Nanobody substitutions against CowN

This site on CowN, the N(2)-fixation sustaining protein of Beijerinckia indica subsp. indica, mixes aromatic rings and prolines with hydroxyl, amide and charged groups on a mostly helical surface. A binder has to cover the nonpolar parts while leaving the polar groups either paired or in water. All structures and binding effects below are computed predictions, and experiments could show something different.

Target sequence: MTAQVDRYVSFKGIDWVGRSREIFARLQSHIDQANSPFWPYFTRQRKLAHSQGLDDLRVLHNYLPTLRELLENMGDLKTLGMLEELEQICM

Starting nanobody (VHH): QLQLVESGGGLVQAGGSMRLSCAASGFIEDYTVGWHRQAPGKQRELVAKIFFDIKRYDDSVKGRFTISRDNTKNTVYLQMNSLKVEDTAVYYCAAGEHANYYNFKYWGQGTQVTVSS

This is the structural model for those sequences.
Amino acid sequence: MTAQVDRYVSFKGIDWVGRSREIFARLQSHIDQANSPFWPYFTRQRKLAHSQGLDDLRVLHNYLPTLRELLENMGDLKTLGMLEELEQICM
Amino acid sequence: QLQLVESGGGLVQAGGSMRLSCAASGFIEDYTVGWHRQAPGKQRELVAKIFFDIKRYDDSVKGRFTISRDNTKNTVYLQMNSLKVEDTAVYYCAAGEHANYYNFKYWGQGTQVTVSS
């Protein structure tokens, strides 16, 4: 059975797929800057998770404490706020 | 199975310094490694942790203790400066696959640190 990216029905009417996608778009700037050796590891873990049928919401949840610390240290409080809002609603 | 061996503990006078080492039996670059301590009659508490370049410290040791790693030696260090009698405890090294306290799966045997006044 395929573990495709799917169109999840939103929890309580919230588009968590779209929000996850937006968070990853913002994380991509940090990944491209290579401002932590965590980012190549995280990219590999995301690919592995997708190959095992896990979606991006699960990936964000699994690394939430690490992502929080990195975003705070980098001063990216907007992405941090988006991540924390998604955690409260969907995780 | 990953094995962790602490070394470097002993007796030191207050105000002194000591470095603990945690040697791992295998590759630990993508593990979170934490130093914990347990004083007599107290619950074990996290002192410091490191995951990649991300370091966190308990407030009681911030500014005095430094965690670091040498991936070529599979070793994590805890440099302890300005030691206080209150730092007396058994110190444990622990490792887990995620950057949080709840995922520490592998534990060392502990090394005693005793700070005399």

Numbering runs sequentially along each chain and follows no antibody scheme. At the start, the binder's CDR2 residues F51 and F52 lie against target F38 and Y41, while binder D53 hydrogen-bonds to target S36, and binder I54 and R56 meet target E69. In CDR1, D30 touches target Y41. In CDR3, H98 and N100 rest on target Y63 and P65, respectively. Each candidate is made from, and compared with, the baseline, meaning the best design so far. All substitutions are in the binder.

Candidate 1. H98Y in CDR3 leaves predicted affinity about the same. Tyrosine keeps the contact with target Y63 and reaches target T66, hydrogen-bonding to its backbone and side chain, while binder F51 loses touch with that threonine. The new bonds may only repay what is lost, and the baseline stays.

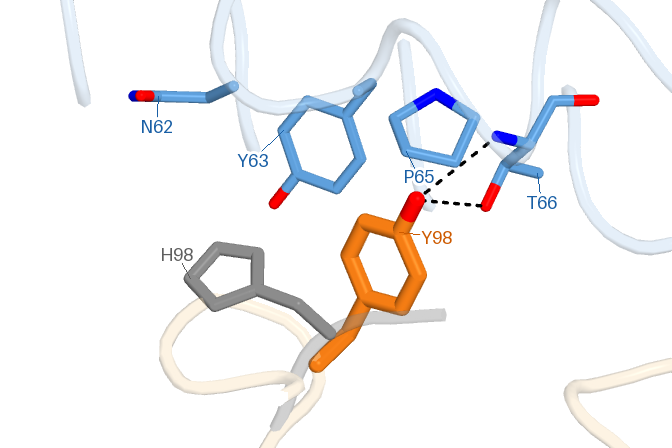
H98Y with target N62, Y63, P65 and T66, showing the old side chain in gray, the new in orange and target residues in blue. In every panel, a dashed line is a polar contact in that particular model; the text follows the consensus of the predictions, so the two can differ.

Candidate 2. A99L in CDR3 is predicted to bind about as well as the baseline. Alanine has no steady partner, whereas leucine reaches target N62, and binder R56 gains a salt bridge to target E72. A hydrocarbon against a polar amide plausibly offers little, and the substitution is not kept.

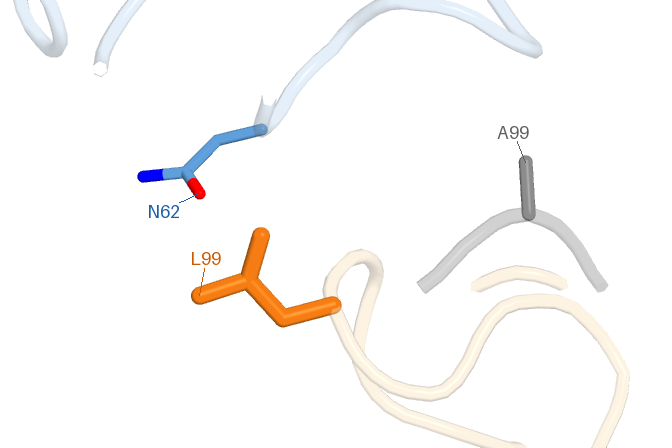
A99L beside target N62, with the old binder laid onto the new pose.

Candidate 3. A99G makes no appreciable difference to predicted affinity. Glycine only grazes target N62, P65 and T66, although binder N100 gains a hydrogen bond to target H61. Since neither a larger nor a smaller residue helps, size alone seems unimportant here. The starting design remains the baseline.

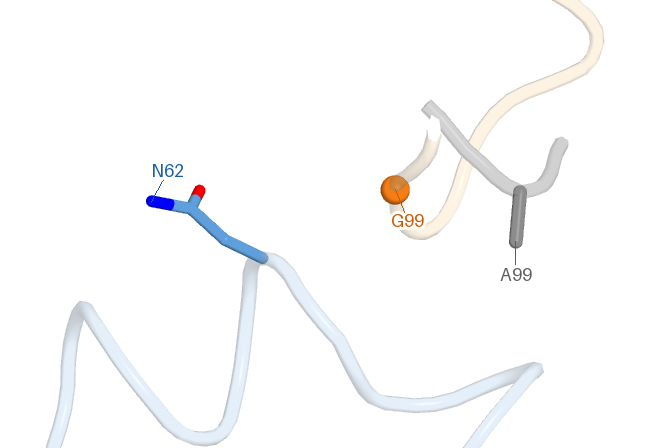
A99G beside target N62, with the old binder superimposed on the new pose.

Candidate 4. K55A in CDR2, with A99P and N100D in CDR3, is predicted to bind better. D100 keeps the contact with target P65 and adds hydrogen bonds to the backbone and hydroxyl of target T66, both suitable donors for a carboxylate. P99 settles against target Y63 and may stiffen the loop, while A55 merely brushes target E69. Their separate contributions are unresolved, and all three enter the baseline.

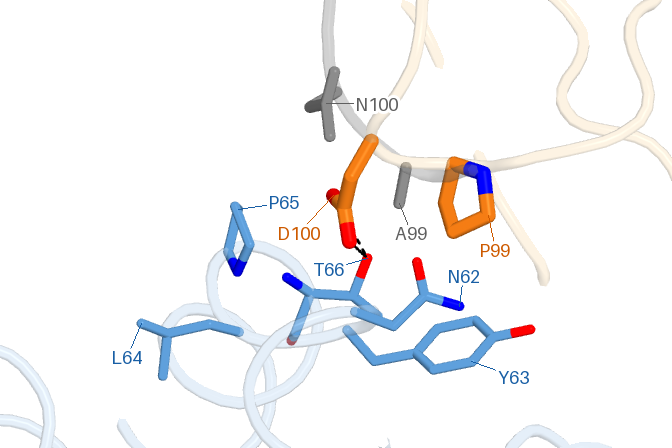
N100D and A99P with target N62, Y63, L64, P65 and T66.

Candidate 5. With Y101R in CDR3, predicted affinity is slightly higher. Both residues hydrogen-bond to target N62, so the contacts do not explain the gain, though the flexible arginine may offer better bonding geometry. R101 is carried forward.

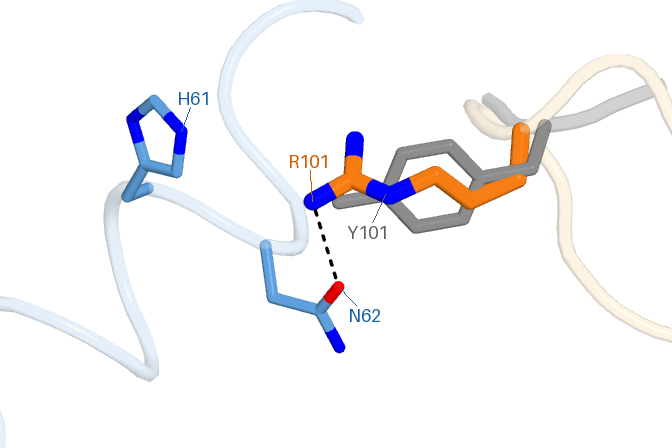
Y101R near target H61 and N62.

Candidate 6. D53M, A55R and D100F together are predicted to destabilize the complex greatly, leaving no reliable binding pose. Methionine and phenylalanine cannot reproduce the aspartates' hydrogen bonds to target S36 and T66, a likely cost, although the added arginine could also contribute. The baseline stands.

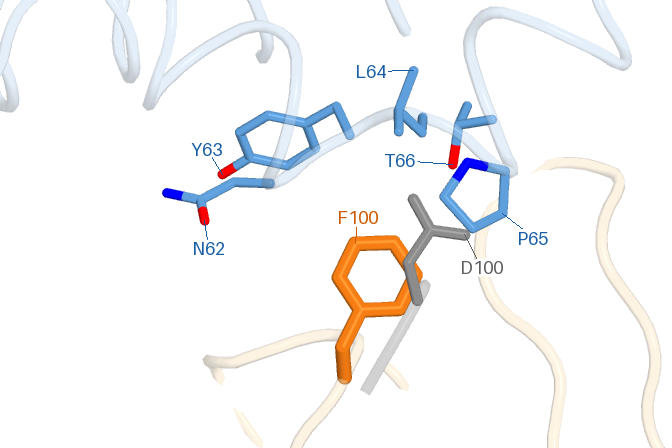
D100F with the target stretch from N62 to T66.

Candidate 7. E97I in CDR3 leaves predicted affinity essentially unchanged. Charged or nonpolar, the side chain only skims target Y41, which suggests a peripheral position. The baseline keeps E97.

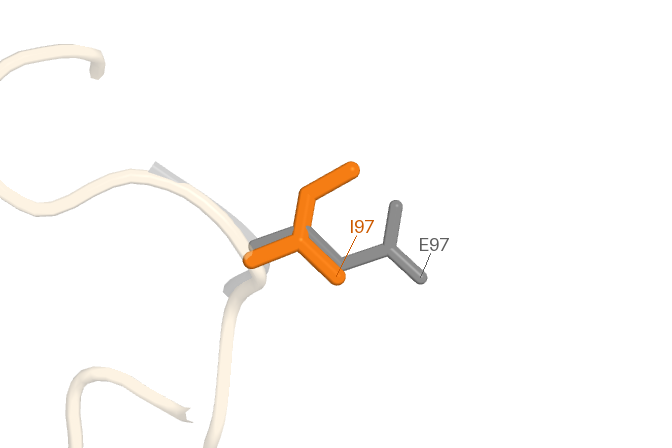
E97I, with no target residue close enough to draw.

Candidate 8. The combination of D53N, I54Y and R101T is predicted to bind far worse and is dropped. It neutralizes the partner of target S36, puts a bulky ring where isoleucine fits against target F38, E69 and L70, and shortens the partner of target N62. No dependable pose emerges to show which change matters most.

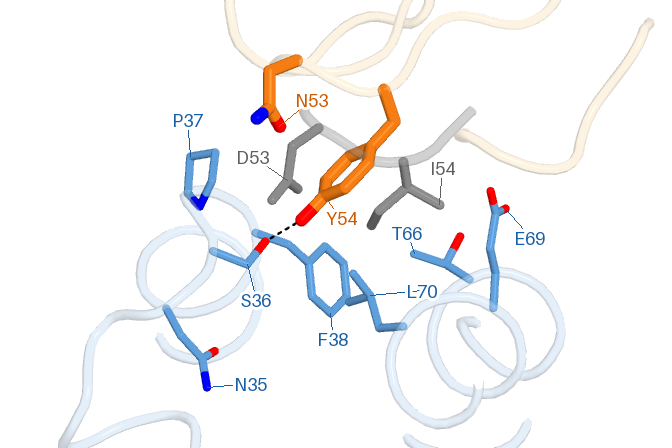
I54Y and D53N with target residues including S36, P37, F38, E69 and L70.

Candidate 9. Predicted affinity is far lower with R101S. Serine loses the hydrogen bond to target N62, binder D100 loses its bond to the target T66 backbone, and CDR2 contacts with target F38 and E69 loosen. Tyrosine and arginine both span the gap, so reach appears important at this position. The baseline keeps R101.

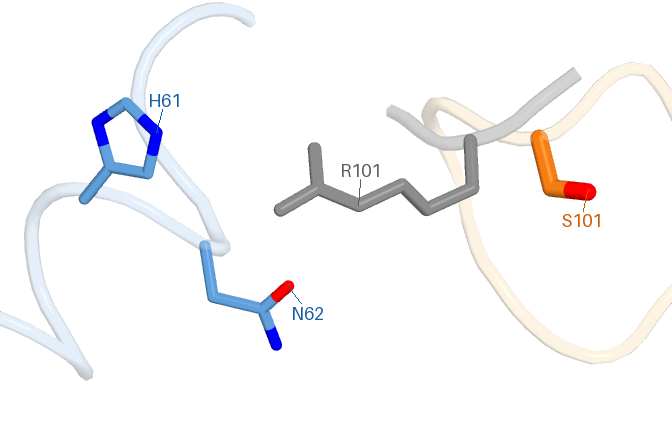
R101S near target H61 and N62.

Candidate 10. E29S and D30E in CDR1, together with H98G, are predicted to destabilize the complex slightly. Binder position 29 stays out of contact, while E30 lies against target Y41 and forms a salt bridge with target R44. G98 gives up histidine's contacts with target N62 and Y63, and binder D100 loses part of its hold on target P65 and T66. The CDR3 losses may outweigh the new ion pair, and the set is not kept.

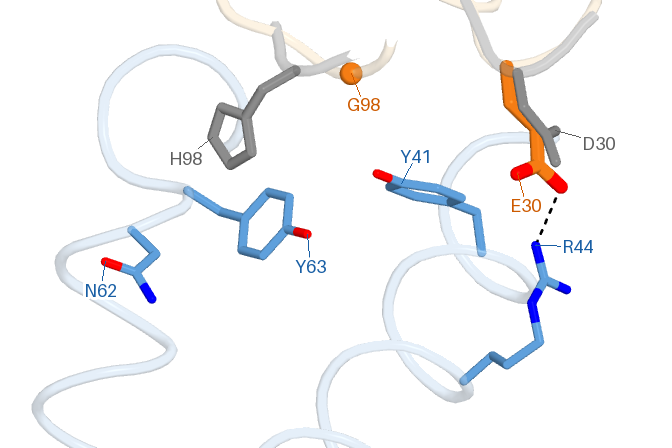
D30E and H98G with target Y41, R44, N62 and Y63.

Candidate 11. With D30N, H98S and D100G, the nanobody is predicted to bind far worse. N30 and S98 both engage target Y41, but histidine's contacts with target N62 and Y63 disappear, as do aspartate's bonds to target T66. Binder R101 also releases target N62. The new contacts apparently cannot replace this CDR3 network, so the baseline stays.

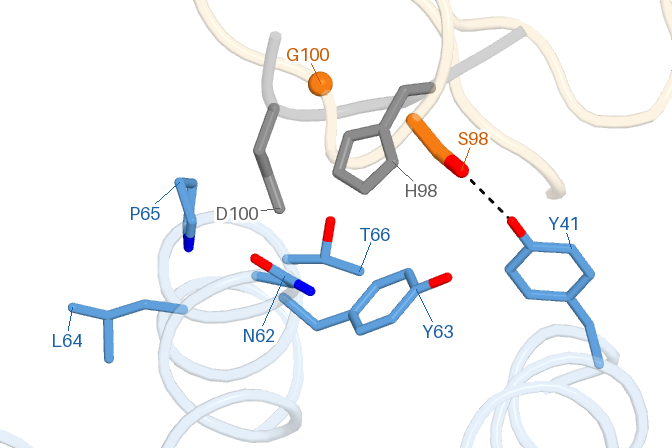
D100G and H98S with target Y41 and the stretch from N62 to T66.

Candidate 12. F52A in CDR2 gives lower predicted affinity. Alanine still touches target P37 and F38 but falls short of target Y41, and binder R101 loses its bond to target N62. The phenyl ring probably covers this nonpolar patch better than a methyl group can, and it is retained.

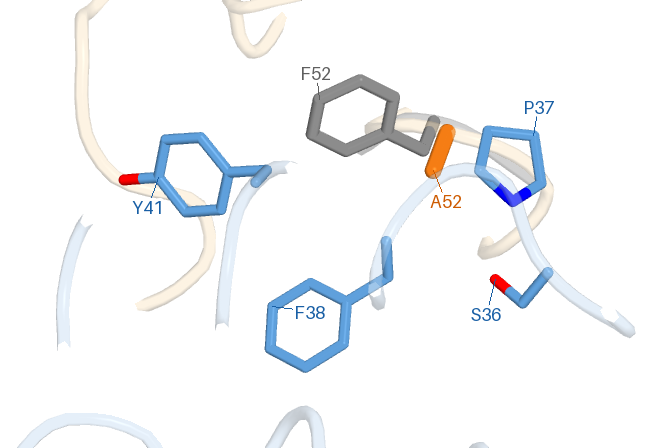
F52A with target S36, P37, F38 and Y41.

Candidate 13. D30E alone is predicted to stabilize the complex. The baseline's aspartate only grazes target Y41 and R44, whereas glutamate, one methylene longer, rests on the ring and forms a salt bridge with the arginine. This suggests that the slight loss in candidate 10 comes from the accompanying substitutions. E30 joins the baseline.

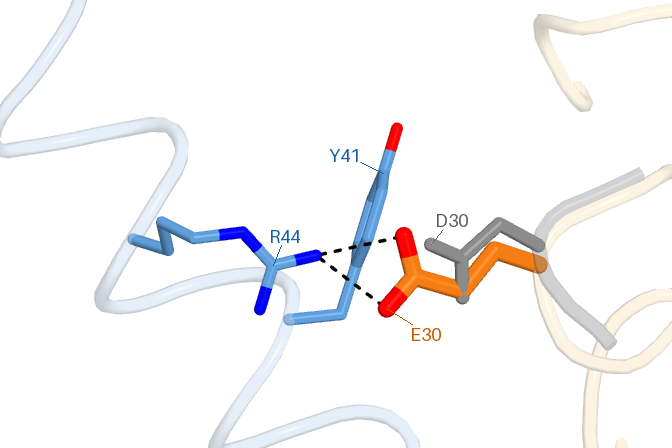
D30E with target Y41 and R44.

Candidate 14. E30D, F52I and H98Y together make predicted affinity far lower. The set shortens the partner of target R44 and removes a ring from the patch at target P37, F38 and Y41. H98Y is neutral in the starting design but may behave differently in the altered CDR3. Without a trustworthy pose the cause remains open, and none is kept.

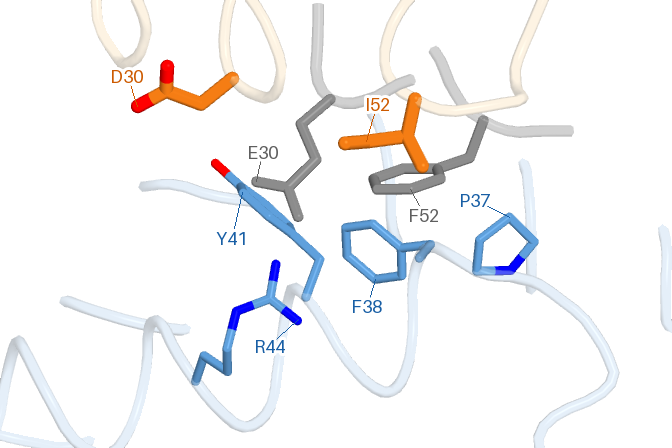
F52I and E30D with target P37, F38, Y41 and R44.

Candidate 15. F51I in CDR2 is predicted to destabilize the complex severely. Isoleucine holds on to target Y41 but loses target F38, and binder R56 slips off target E69. Hydrophobicity alone seems insufficient where a flat ring spans two aromatic neighbours. The baseline keeps F51.

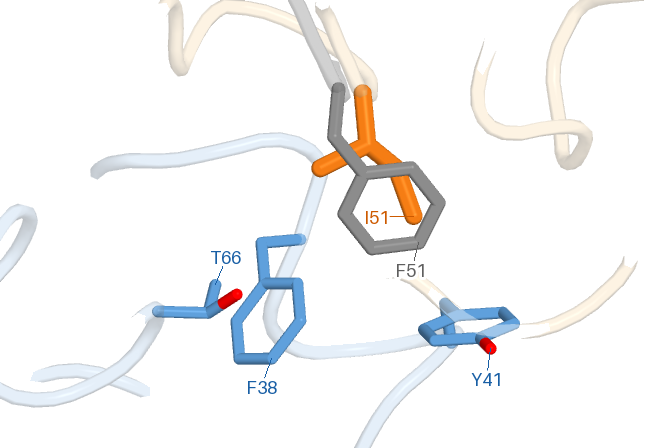
F51I with target F38, Y41 and T66.

Candidate 16. The A55Y variant is predicted to bind worse. Tyrosine, like alanine, hardly meets target E69. Nearby, binder I54 loses target F38, while binder R56 gains a salt bridge to target E69. The added bulk may shift CDR2 without making a useful contact of its own, and alanine stays.

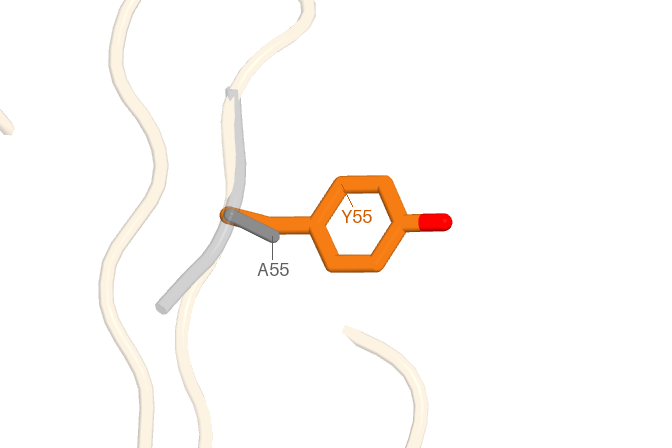
A55Y, with no target residue near enough to be shown.

Candidate 17. Predicted affinity is lower with F52M. Methionine touches target P37, F38 and Y41 just as phenylalanine does, so the contacts leave the loss unexplained. Taken with F52A, it suggests a preference for a rigid aromatic face against the proline and rings. The baseline is unchanged.

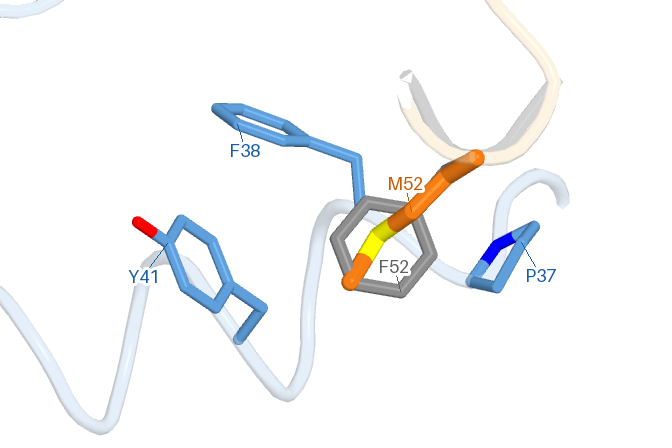
F52M with target P37, F38 and Y41.

Candidate 18. I54A in CDR2 is predicted to destabilize the complex. Alanine keeps target E69 and L70 but no longer reaches target F38, and binder H98 and P99 both come away from target Y63. Isoleucine probably fills space that helps seat both loops, and it is retained.

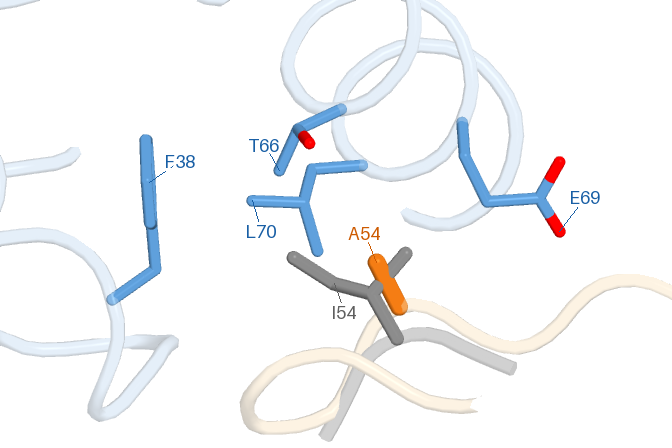
I54A with target F38, T66, E69 and L70.

Candidate 19. With D53S in CDR2, the design is predicted to bind worse. Serine loses the hydrogen bond to target S36 and the contact with target P37, while binder I54 moves from target F38 and L70 toward T66. Aspartate appears to pin this edge of the loop, and it stays.

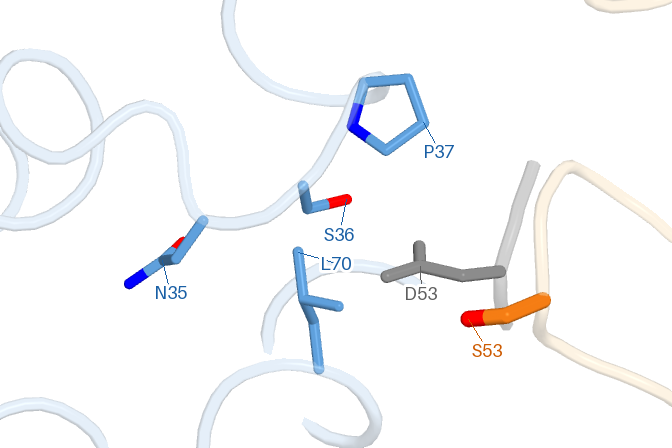
D53S with target N35, S36, P37 and L70.

The best design overall is candidate 13, which carries D30E, K55A, A99P, N100D and Y101R. It is predicted to bind far better than the starting nanobody, with moderate confidence in the modelled interface.

Final sequence: QLQLVESGGGLVQAGGSMRLSCAASGFIEEYTVGWHRQAPGKQRELVAKIFFDIARYDDSVKGRFTISRDNTKNTVYLQMNSLKVEDTAVYYCAAGEHPDRYNFKYWGQGTQVTVSS

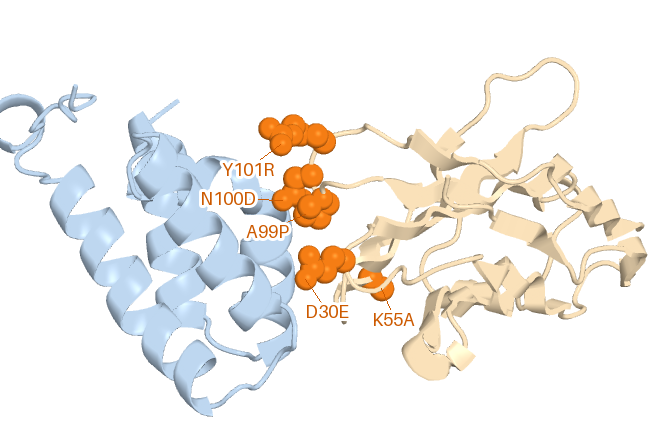
The whole final complex, with the target in pale blue, the binder in pale orange and side chains that differ from the start as orange spheres.

Against this target, the predictions favor an aromatic CDR2 core, with binder F51 and F52 covering the patch formed by target P37, F38 and Y41. Beside it they favor aspartate at binder position 53 for target S36, isoleucine at 54 for target F38 and L70, and a small residue at 55, with binder R56 lying along target P65 and E69. In CDR1, position 30 does best with an acid long enough to reach target R44.

In CDR3, the favored arrangement places H98 and P99 on target Y63 and bonds D100 to target T66, although the gain from A55, P99 and D100 is seen only as a group. Binder position 101 prefers a long hydrogen-bonding side chain, even though its bond to target N62 is not a steady feature of the final model. The predictions argue against trading either phenylalanine for a nonaromatic residue, shortening binder residues 53, 54 or 101, or stripping several polar CDR3 contacts at once. Extra contacts alone do not ensure higher predicted affinity.